# Redesigning a minibinder against OsmC

The target is the osmotically inducible protein OsmC from Archaea.

Target sequence: MATSPSHMHPLQESTAPRSSMQGRVEWTGGHGLKCINSNEQSLDLDWEDGPSPMQVTLQMIGACSLVDVVVGLKDRTFTDAWVEMDSIRAESSPRVFKSVEMVYHVRGDIPEKLLHRIIEKSHEKYCSVSNMFTDVNMTFSSVVHRD

Starting binder sequence: SSNEEAIRYYEEMIRIAEEAGDEDALAFARFLFDQFMRARREAGDDEFEISEEELADDYRDFMDFLRENANDQ

Here is the predicted structure of the unmutated complex.
């Protein structure tokens, strides 16, 4: 069994600058990639069969702000929270996102105005991932599902 | 420090929502405060510093929410 090149180690642990973040991505053969953070946790990608880098990028926009929704509603009762995303990409290279429509869903007894305000504030300030996409038309809406 | 001053602002927003009896405004104030505290933890030291403009924006957003929510009953 062939071993991975052991000489390729993430940056040695040291006192990092207060604003730095490190990571590593390894090709794992075929179309596979392994993304490794500085805590040795990993995420597997496959650029042919998925999840692809662009698919994961789209999902991280949703994931970043969905965390804000779940945290902001932590004192309320809800059973499910999810976000659906629909994107349009440029037709030629670089095939960047042109727009991303996001619909947040929460199943529970949640005030609609509170949910909407949390989502707005997340995208205005707290969602670092979505704020990096300054030339992308992002739209947000939300639905509360009551049983 | 400026972080101690920021904490007083967030605590004041919570107090205002509690005095108003507005549970939604209270949740929003706590959300803003939690985001500030998460940013401090992620920076890894006490040198994280919220700008005066960002703090003022948070306070204004809270007061707007409180006013709008009270009007809707």
């Amino acid at each position: 069994m062939a071993t991975s090149p052991s000489h390729m180690h993430p940056l040695q642990e040291s006192t990092a600058p207060r604003s730095s973040m490190q990571g590593r991505v390894e090709w794992t053969g075929g179309h596979g990639l392994k993304c490794i953070n500085s805590n040795e946790q990993s995420l597997d990608l496959d650029w042919e069969d998925g999840p692809s880098p662009m698919q994961v990028t789209l999902q991280m926009i949703g994931a970043c702000s969905l965390v804000d929704v779940v945290v902001g509603l932590k004192d309320r009762t809800f059973t499910d929270a999810w976000v659906e995303m629909d994107s349009i990409r440029a037709e030629s290279s670089p095939r960047v996102f042109k727009s991303v429509e996001m619909v947040y869903h929460v199943r529970g007894d949640i005030p609609e105005k509170l949910l909407h305000r949390i989502i707005e504030k997340s995208h205005e300030k707290y969602c670092s991932v979505s704020n990096m996409f300054t030339d992308v038309n992002m739209t947000f809406s939300s639905v509360v599902h009551r049983d | 420090s400026s972080n101690e001053e920021a904490i007083r602002y967030y605590e004041e927003m919570i107090r205002i929502a509690e005095e108003a009896g507005d549970e939604d405004a209270l949740a929003f104030a706590r959300f803003l405060f939690d985001q500030f505290m998460r940013a401090r933890r992620e920076a890894g030291d006490d040198e994280f510093e919220i700008s005066e403009e960002e703090l003022a924006d948070d306070y204004r957003d809270f007061m707007d929410f409180l006013r709008e929510n009270a009007n809707d009953q």

All structures and outcomes here are computed predictions, and none has been checked by experiment.

## Round 1: Q35->V

Problem: What happens when a small, branched valine replaces Q35 in the binder's second helix?

Solution: Predicted binding stays about the same, so the starting design is kept. Valine gives up glutamine's hydrogen bond to target D68 but still rests against target Y126. Contacts elsewhere shift too, possibly offsetting the loss.

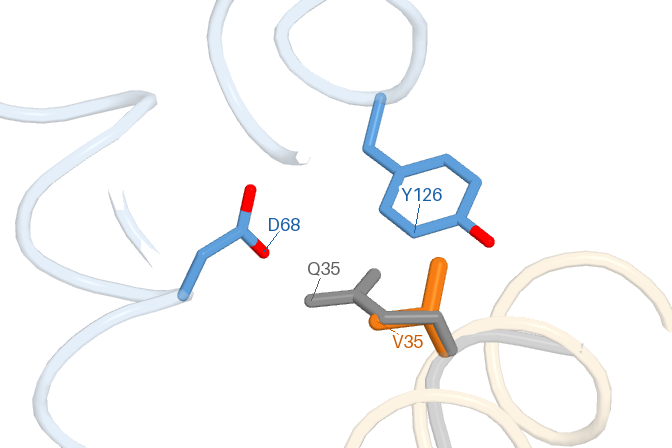
Q35->V beside target D68 and Y126, with the old binder overlaid on the new pose, the old side chain gray, the new one orange and target residues blue. Each close-up shows one of several predicted models, with close polar atoms joined by dashes; the text counts only contacts that most of the models share.

## Round 2: D57->Y

Problem: How does an aromatic ring fare in place of this aspartate in helix 3?

Solution: It is predicted to leave binding largely unchanged and is not adopted. Binder D57 only grazes target K121, and tyrosine finds no lasting partner despite its size.

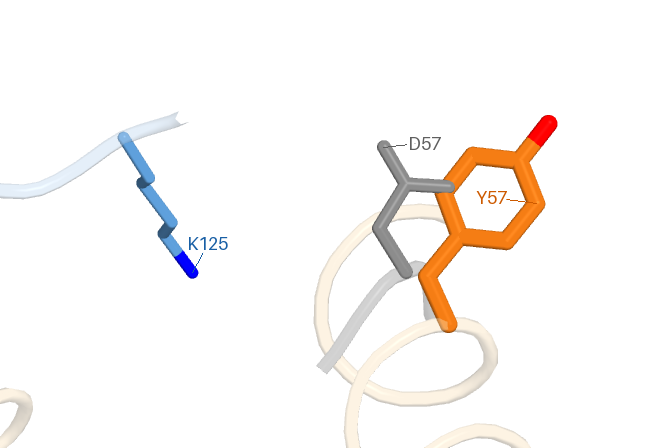
D57->Y, shown with target K125.

## Round 3: A27->D

Problem: What does a negative charge do at position 27 in helix 2?

Solution: The mutation is predicted to strengthen binding, making this the best design so far. Aspartate keeps alanine's contact with target L114 and adds a salt bridge to target R76. It also lies near the target's negative D75, but the attraction appears to outweigh that repulsion.

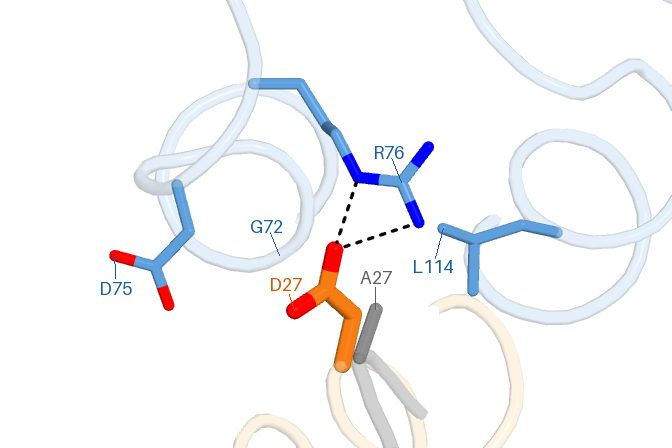
A27->D among target G72, D75, R76 and L114.

## Round 4: E23->P

Problem: Does it matter if a rigid proline replaces E23 in helix 2?

Solution: Little change in binding is predicted, and E23 stays. Both residues make a backbone hydrogen bond to target R76, which suggests that this link does not need the glutamate side chain.

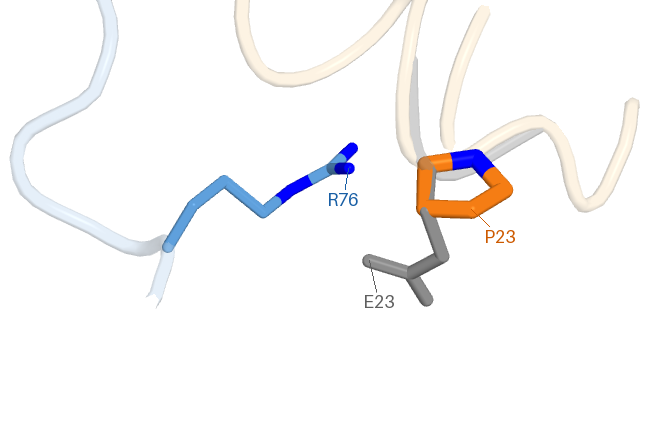
E23->P next to target R76.

## Round 5: D61->Y

Problem: What follows from trading the charge of D61 in helix 3 for a ring?

Solution: The trade is predicted to weaken binding and is dropped. Binder D61 forms salt bridges with target R117 and K121, while sitting near the like charge of target E124. Tyrosine removes that repulsion and lies against K121 and E124, but loses both bridges, which seem to be worth more.

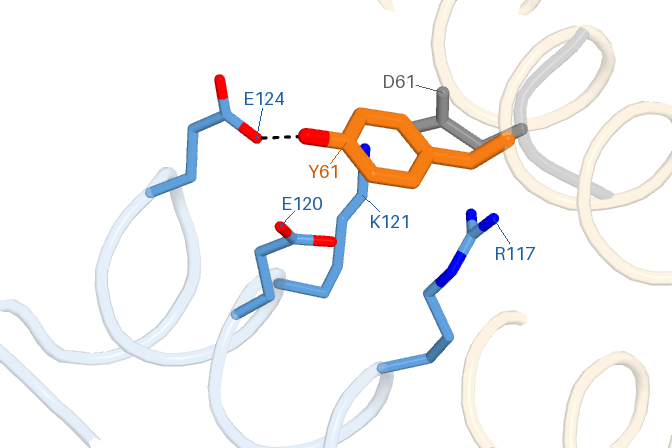
D61->Y with target R117, E120, K121 and E124.

## Round 6: F28->W

Problem: How does a larger aromatic side chain do at position 28 in helix 2?

Solution: Modelled binding holds roughly level, so F28 remains. Phenylalanine touches target R117, and tryptophan reaches I118 and K121 as well. However, binder L32 loses contact with target K121 and Y126, and binder D58 loses its bridge to K121. The gains and losses may cancel.

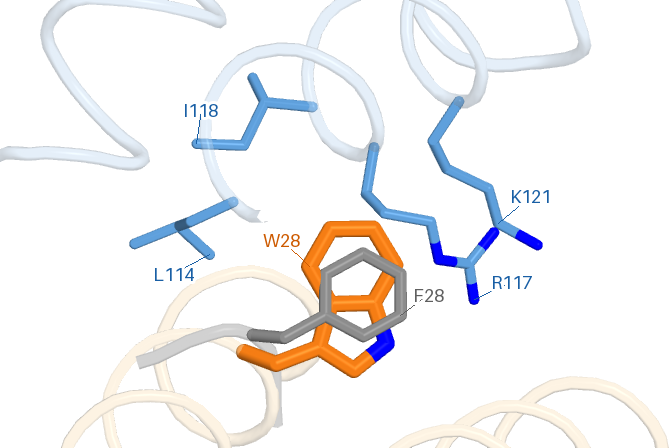
F28->W with target L114, R117, I118 and K121.

## Round 7: D27->Y/F31->Y/D34->N/F65->I

Problem: What is the joint effect of three mutations in helix 2 and one in helix 3?

Solution: Together they are predicted to weaken binding, and none is kept. Binder Y27 touches target L73 instead of bridging to R76, and binder N34 touches target V71 instead of bridging to K74. Binder Y31 keeps target I118, K121 and Y126 but loses D68 and G72, while binder I65 keeps target R117 but loses L114. The missing salt bridges are a plausible cause, though no single mutation can be blamed.

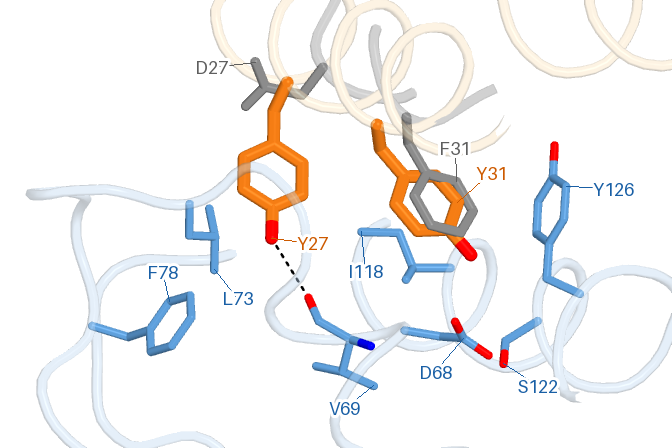
F31->Y and D27->Y, with target residues including D68, L73, I118 and Y126.

## Round 8: A43->M

Problem: What comes of lengthening A43 in helix 2 to a flexible methionine?

Solution: Methionine is predicted to strengthen binding, and it joins D27 in the best design so far. The contacts do not explain why: alanine only brushes target P17, and methionine only brushes target R18.

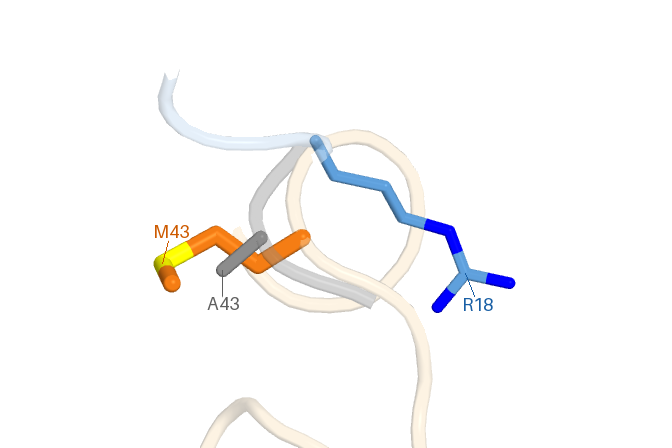
A43->M near target R18.

## Round 9: E23->N/D24->A/D27->H/D61->E

Problem: What if three acidic residues leave helix 2 while one in helix 3 grows longer?

Solution: This set is predicted to weaken binding greatly and is discarded. In the best design so far, binder E23, D24 and D27 all engage target R76, and binder D61 bridges target R117 and K121. The variant cannot be placed reliably on the target, so its contacts are unknown. Stripping the negative charge around R76 may contribute, but that effect is not isolated.

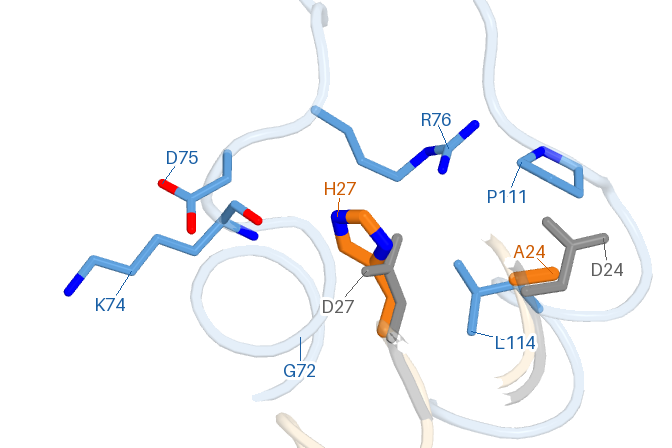
D27->H and D24->A, with target residues including D75, R76, P111 and L114.

## Round 10: F28->Y

Problem: What does adding a hydroxyl to the binder's F28 ring do?

Solution: It is predicted to strengthen binding, so Y28 is carried forward. The ring keeps target R117 and now also meets the hydrophobic L114 and I118. Salt bridges appear from binder E47 to target R18 and from binder E68 to target R117. Unlike tryptophan, tyrosine widens the contact without costing binder L32 and D58 their partners, which may explain the difference.

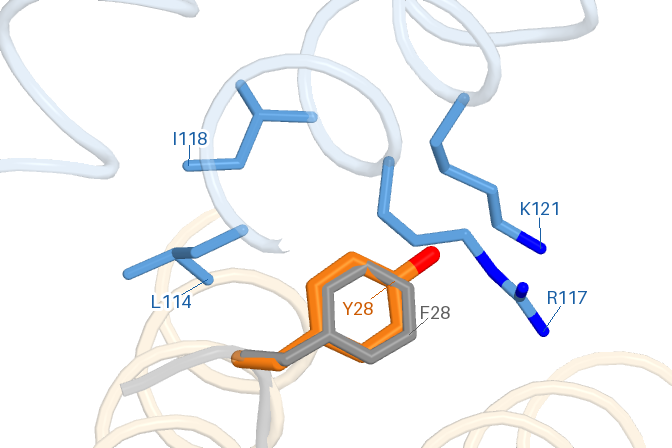
F28->Y against target L114, R117, I118 and K121.

## Round 11: E47->N

Problem: How does a neutral asparagine compare with E47 in the loop between helices 2 and 3?

Solution: The two give similar predicted binding, and E47 is retained. Asparagine still touches target R18 but cannot form the salt bridge. That bridge links two loops, whose flexibility may limit its value.

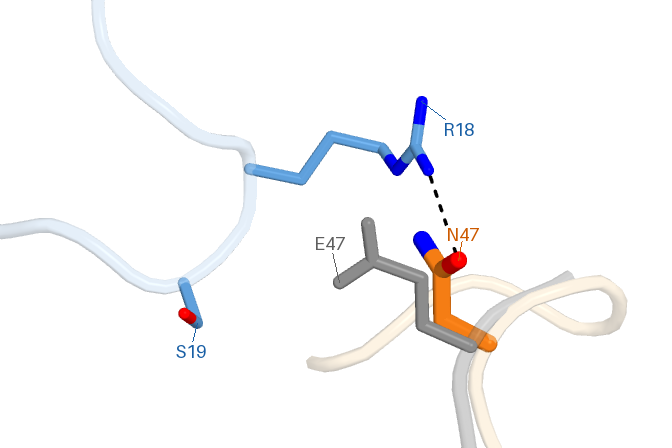
E47->N beside target R18 and S19.

## Round 12: E54->D

Problem: What happens when E54 in helix 3 is shortened by one carbon?

Solution: The shorter acid is predicted to weaken binding, so glutamate stays. Both touch target K125, but aspartate makes a backbone hydrogen bond in place of the salt bridge. Nearby, target Y126 loses contact with binder L32 and gains a hydrogen bond from binder D58. Glutamate's reach probably matters for pairing with the lysine.

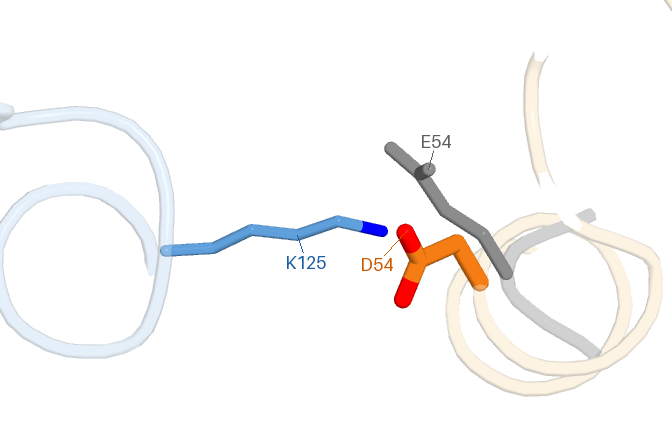
E54->D next to target K125.

## Round 13: R30->E

Problem: What is the effect of reversing the charge at position 30 in helix 2?

Solution: Binding is predicted to stay much the same, and the reversal is set aside. A salt bridge to target D75 becomes a pairing of like charges, and binder E47 loses its bridge to target R18. The contacts do not explain why this costs so little.

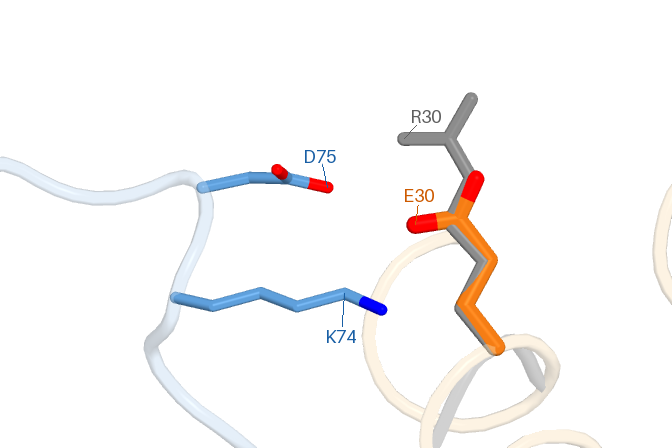
R30->E with target K74 and D75.

## Round 14: D64->Q

Problem: Does swapping D64 in helix 3 for a neutral glutamine make a difference?

Solution: Hardly any is predicted for binding, so D64 remains. Aspartate only skims target R117, and glutamine has no stable target contact. Meanwhile R117 gains a hydrogen bond with binder Y28, but loses a backbone hydrogen bond with binder D61 and its bridge to binder E68.

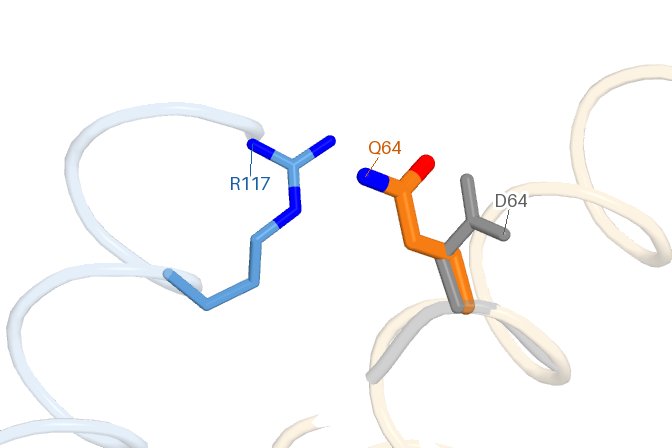
D64->Q near target R117.

## Round 15: E23->I

Problem: How does a hydrophobic isoleucine fare at binder position 23?

Solution: Predicted binding barely moves, and the mutation is not kept. Isoleucine preserves the backbone hydrogen bond to target R76 and also leans against that residue, while binder E47 loses touch with target R18. As with proline, the side chain here seems to matter little.

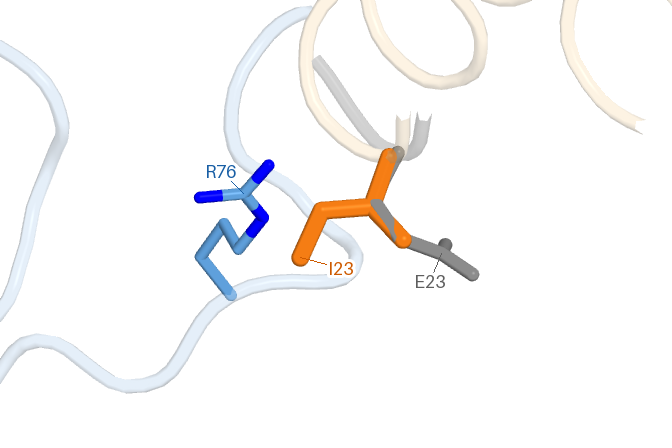
E23->I beside target R76.

## Round 16: Y28->F/R30->K/L32->Q/Q35->M

Problem: What happens when position 28 returns to phenylalanine alongside three other mutations in helix 2?

Solution: The combination is predicted to strengthen binding and becomes the best design so far. Binder F28 lies against target R117 and K121, giving up L114 and I118, and binder K30 preserves the bridge to target D75. Binder Q32 exchanges leucine's packing against target K121 and Y126 for a hydrogen bond to K121.

Binder M35 keeps contact with target Y126 without the hydrogen bond to D68, and binder F31 now reaches target V71. The gain belongs to the set, so it does not show that phenylalanine beats tyrosine at 28.

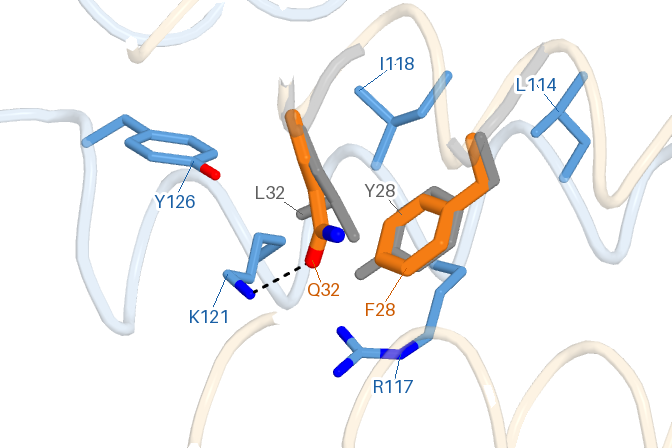
Y28->F and L32->Q with target L114, R117, I118, K121 and Y126.

## Round 17: M35->V

Problem: How does valine do at binder position 35 when it replaces methionine?

Solution: Here valine is predicted to weaken binding sharply, so M35 stays. It still touches target Y126, but binder F31 loses target V71 and K121, and binder Q32 loses its hydrogen bond to K121. New contacts from helix 3 apparently fail to compensate. Since valine makes little difference in round 1, methionine's longer chain may support an arrangement particular to the revised helix.

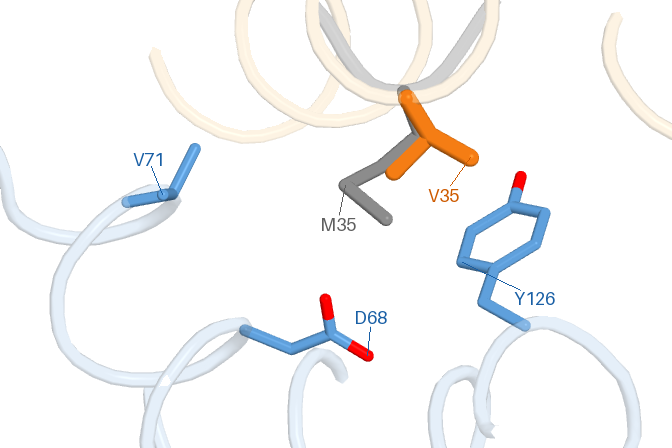
M35->V among target D68, V71 and Y126.

## Round 18: D72->E

Problem: What does a longer acid do at the end of helix 3?

Solution: No real shift in binding is predicted, and D72 is kept. Either residue rests against target K113 and forms a salt bridge with it, so both lengths appear adequate.

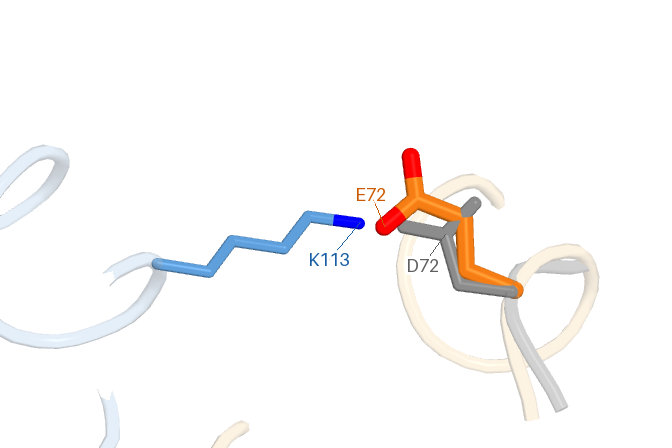
D72->E next to target K113.

## Round 19: D34->P/D58->S/D61->Y/F65->Y

Problem: What results from a proline in helix 2, plus a serine and two tyrosines in helix 3?

Solution: These mutations are predicted to weaken binding severely and are rejected. Beforehand, binder D34 bridges to target K74, binder D58 and D61 pair with target R117, K121 and K125, and binder F65 touches target L114 and R117. No trustworthy pose emerges afterward. Losing three acids could be responsible, as could proline's tendency to break a helix, and the effects cannot be separated.

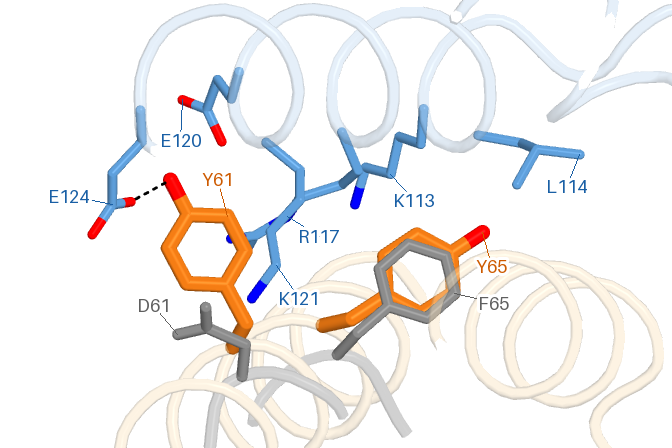
D61->Y and F65->Y, with target residues including L114, R117, K121 and E124.

## The resulting design: A27->D/R30->K/L32->Q/Q35->M/A43->M

The best design overall comes from round 16. It is predicted to bind far more strongly than the starting design, and its interface is modelled with confidence.

Final binder sequence: SSNEEAIRYYEEMIRIAEEAGDEDALDFAKFQFDMFMRARREMGDDEFEISEEELADDYRDFMDFLRENANDQ

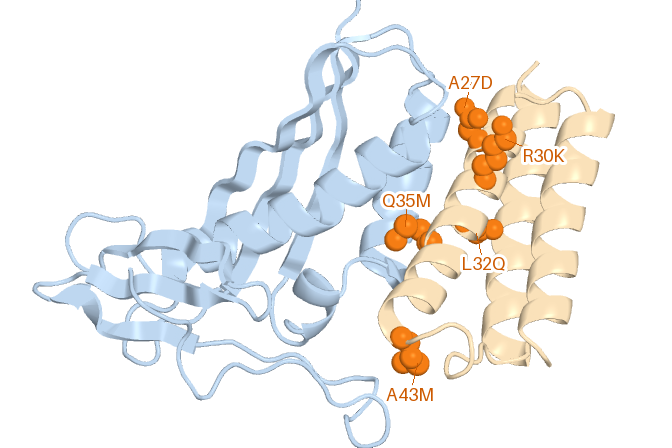
The final complex, with the target pale blue, the binder pale orange and side chains that differ from the start as orange spheres.

## What OsmC wants from a binder

The predictions favor acidic side chains facing the target's positive charges. Binder D24 and D27 pair with target R76, while binder E54, D58 and D61 meet the target's R117, K121 and K125. Position 54 prefers glutamate to aspartate, whereas position 72 accepts either opposite target K113.

Between these charges, the favored design uses large, mostly nonpolar side chains. Binder F31 spans target V71, I118 and Y126, and rings at binder positions 28 and 65 lie against target R117. Binder M35 meets target Y126 in the company of a polar Q32. Methionine is also favored at binder position 43, for unclear reasons.

Binder positions 23, 30, 47, 57 and 64 tolerate the single mutations tried. The predictions argue against tyrosine at 61, against shortening M35 to valine, and against combinations that remove several salt-bridging acids at once.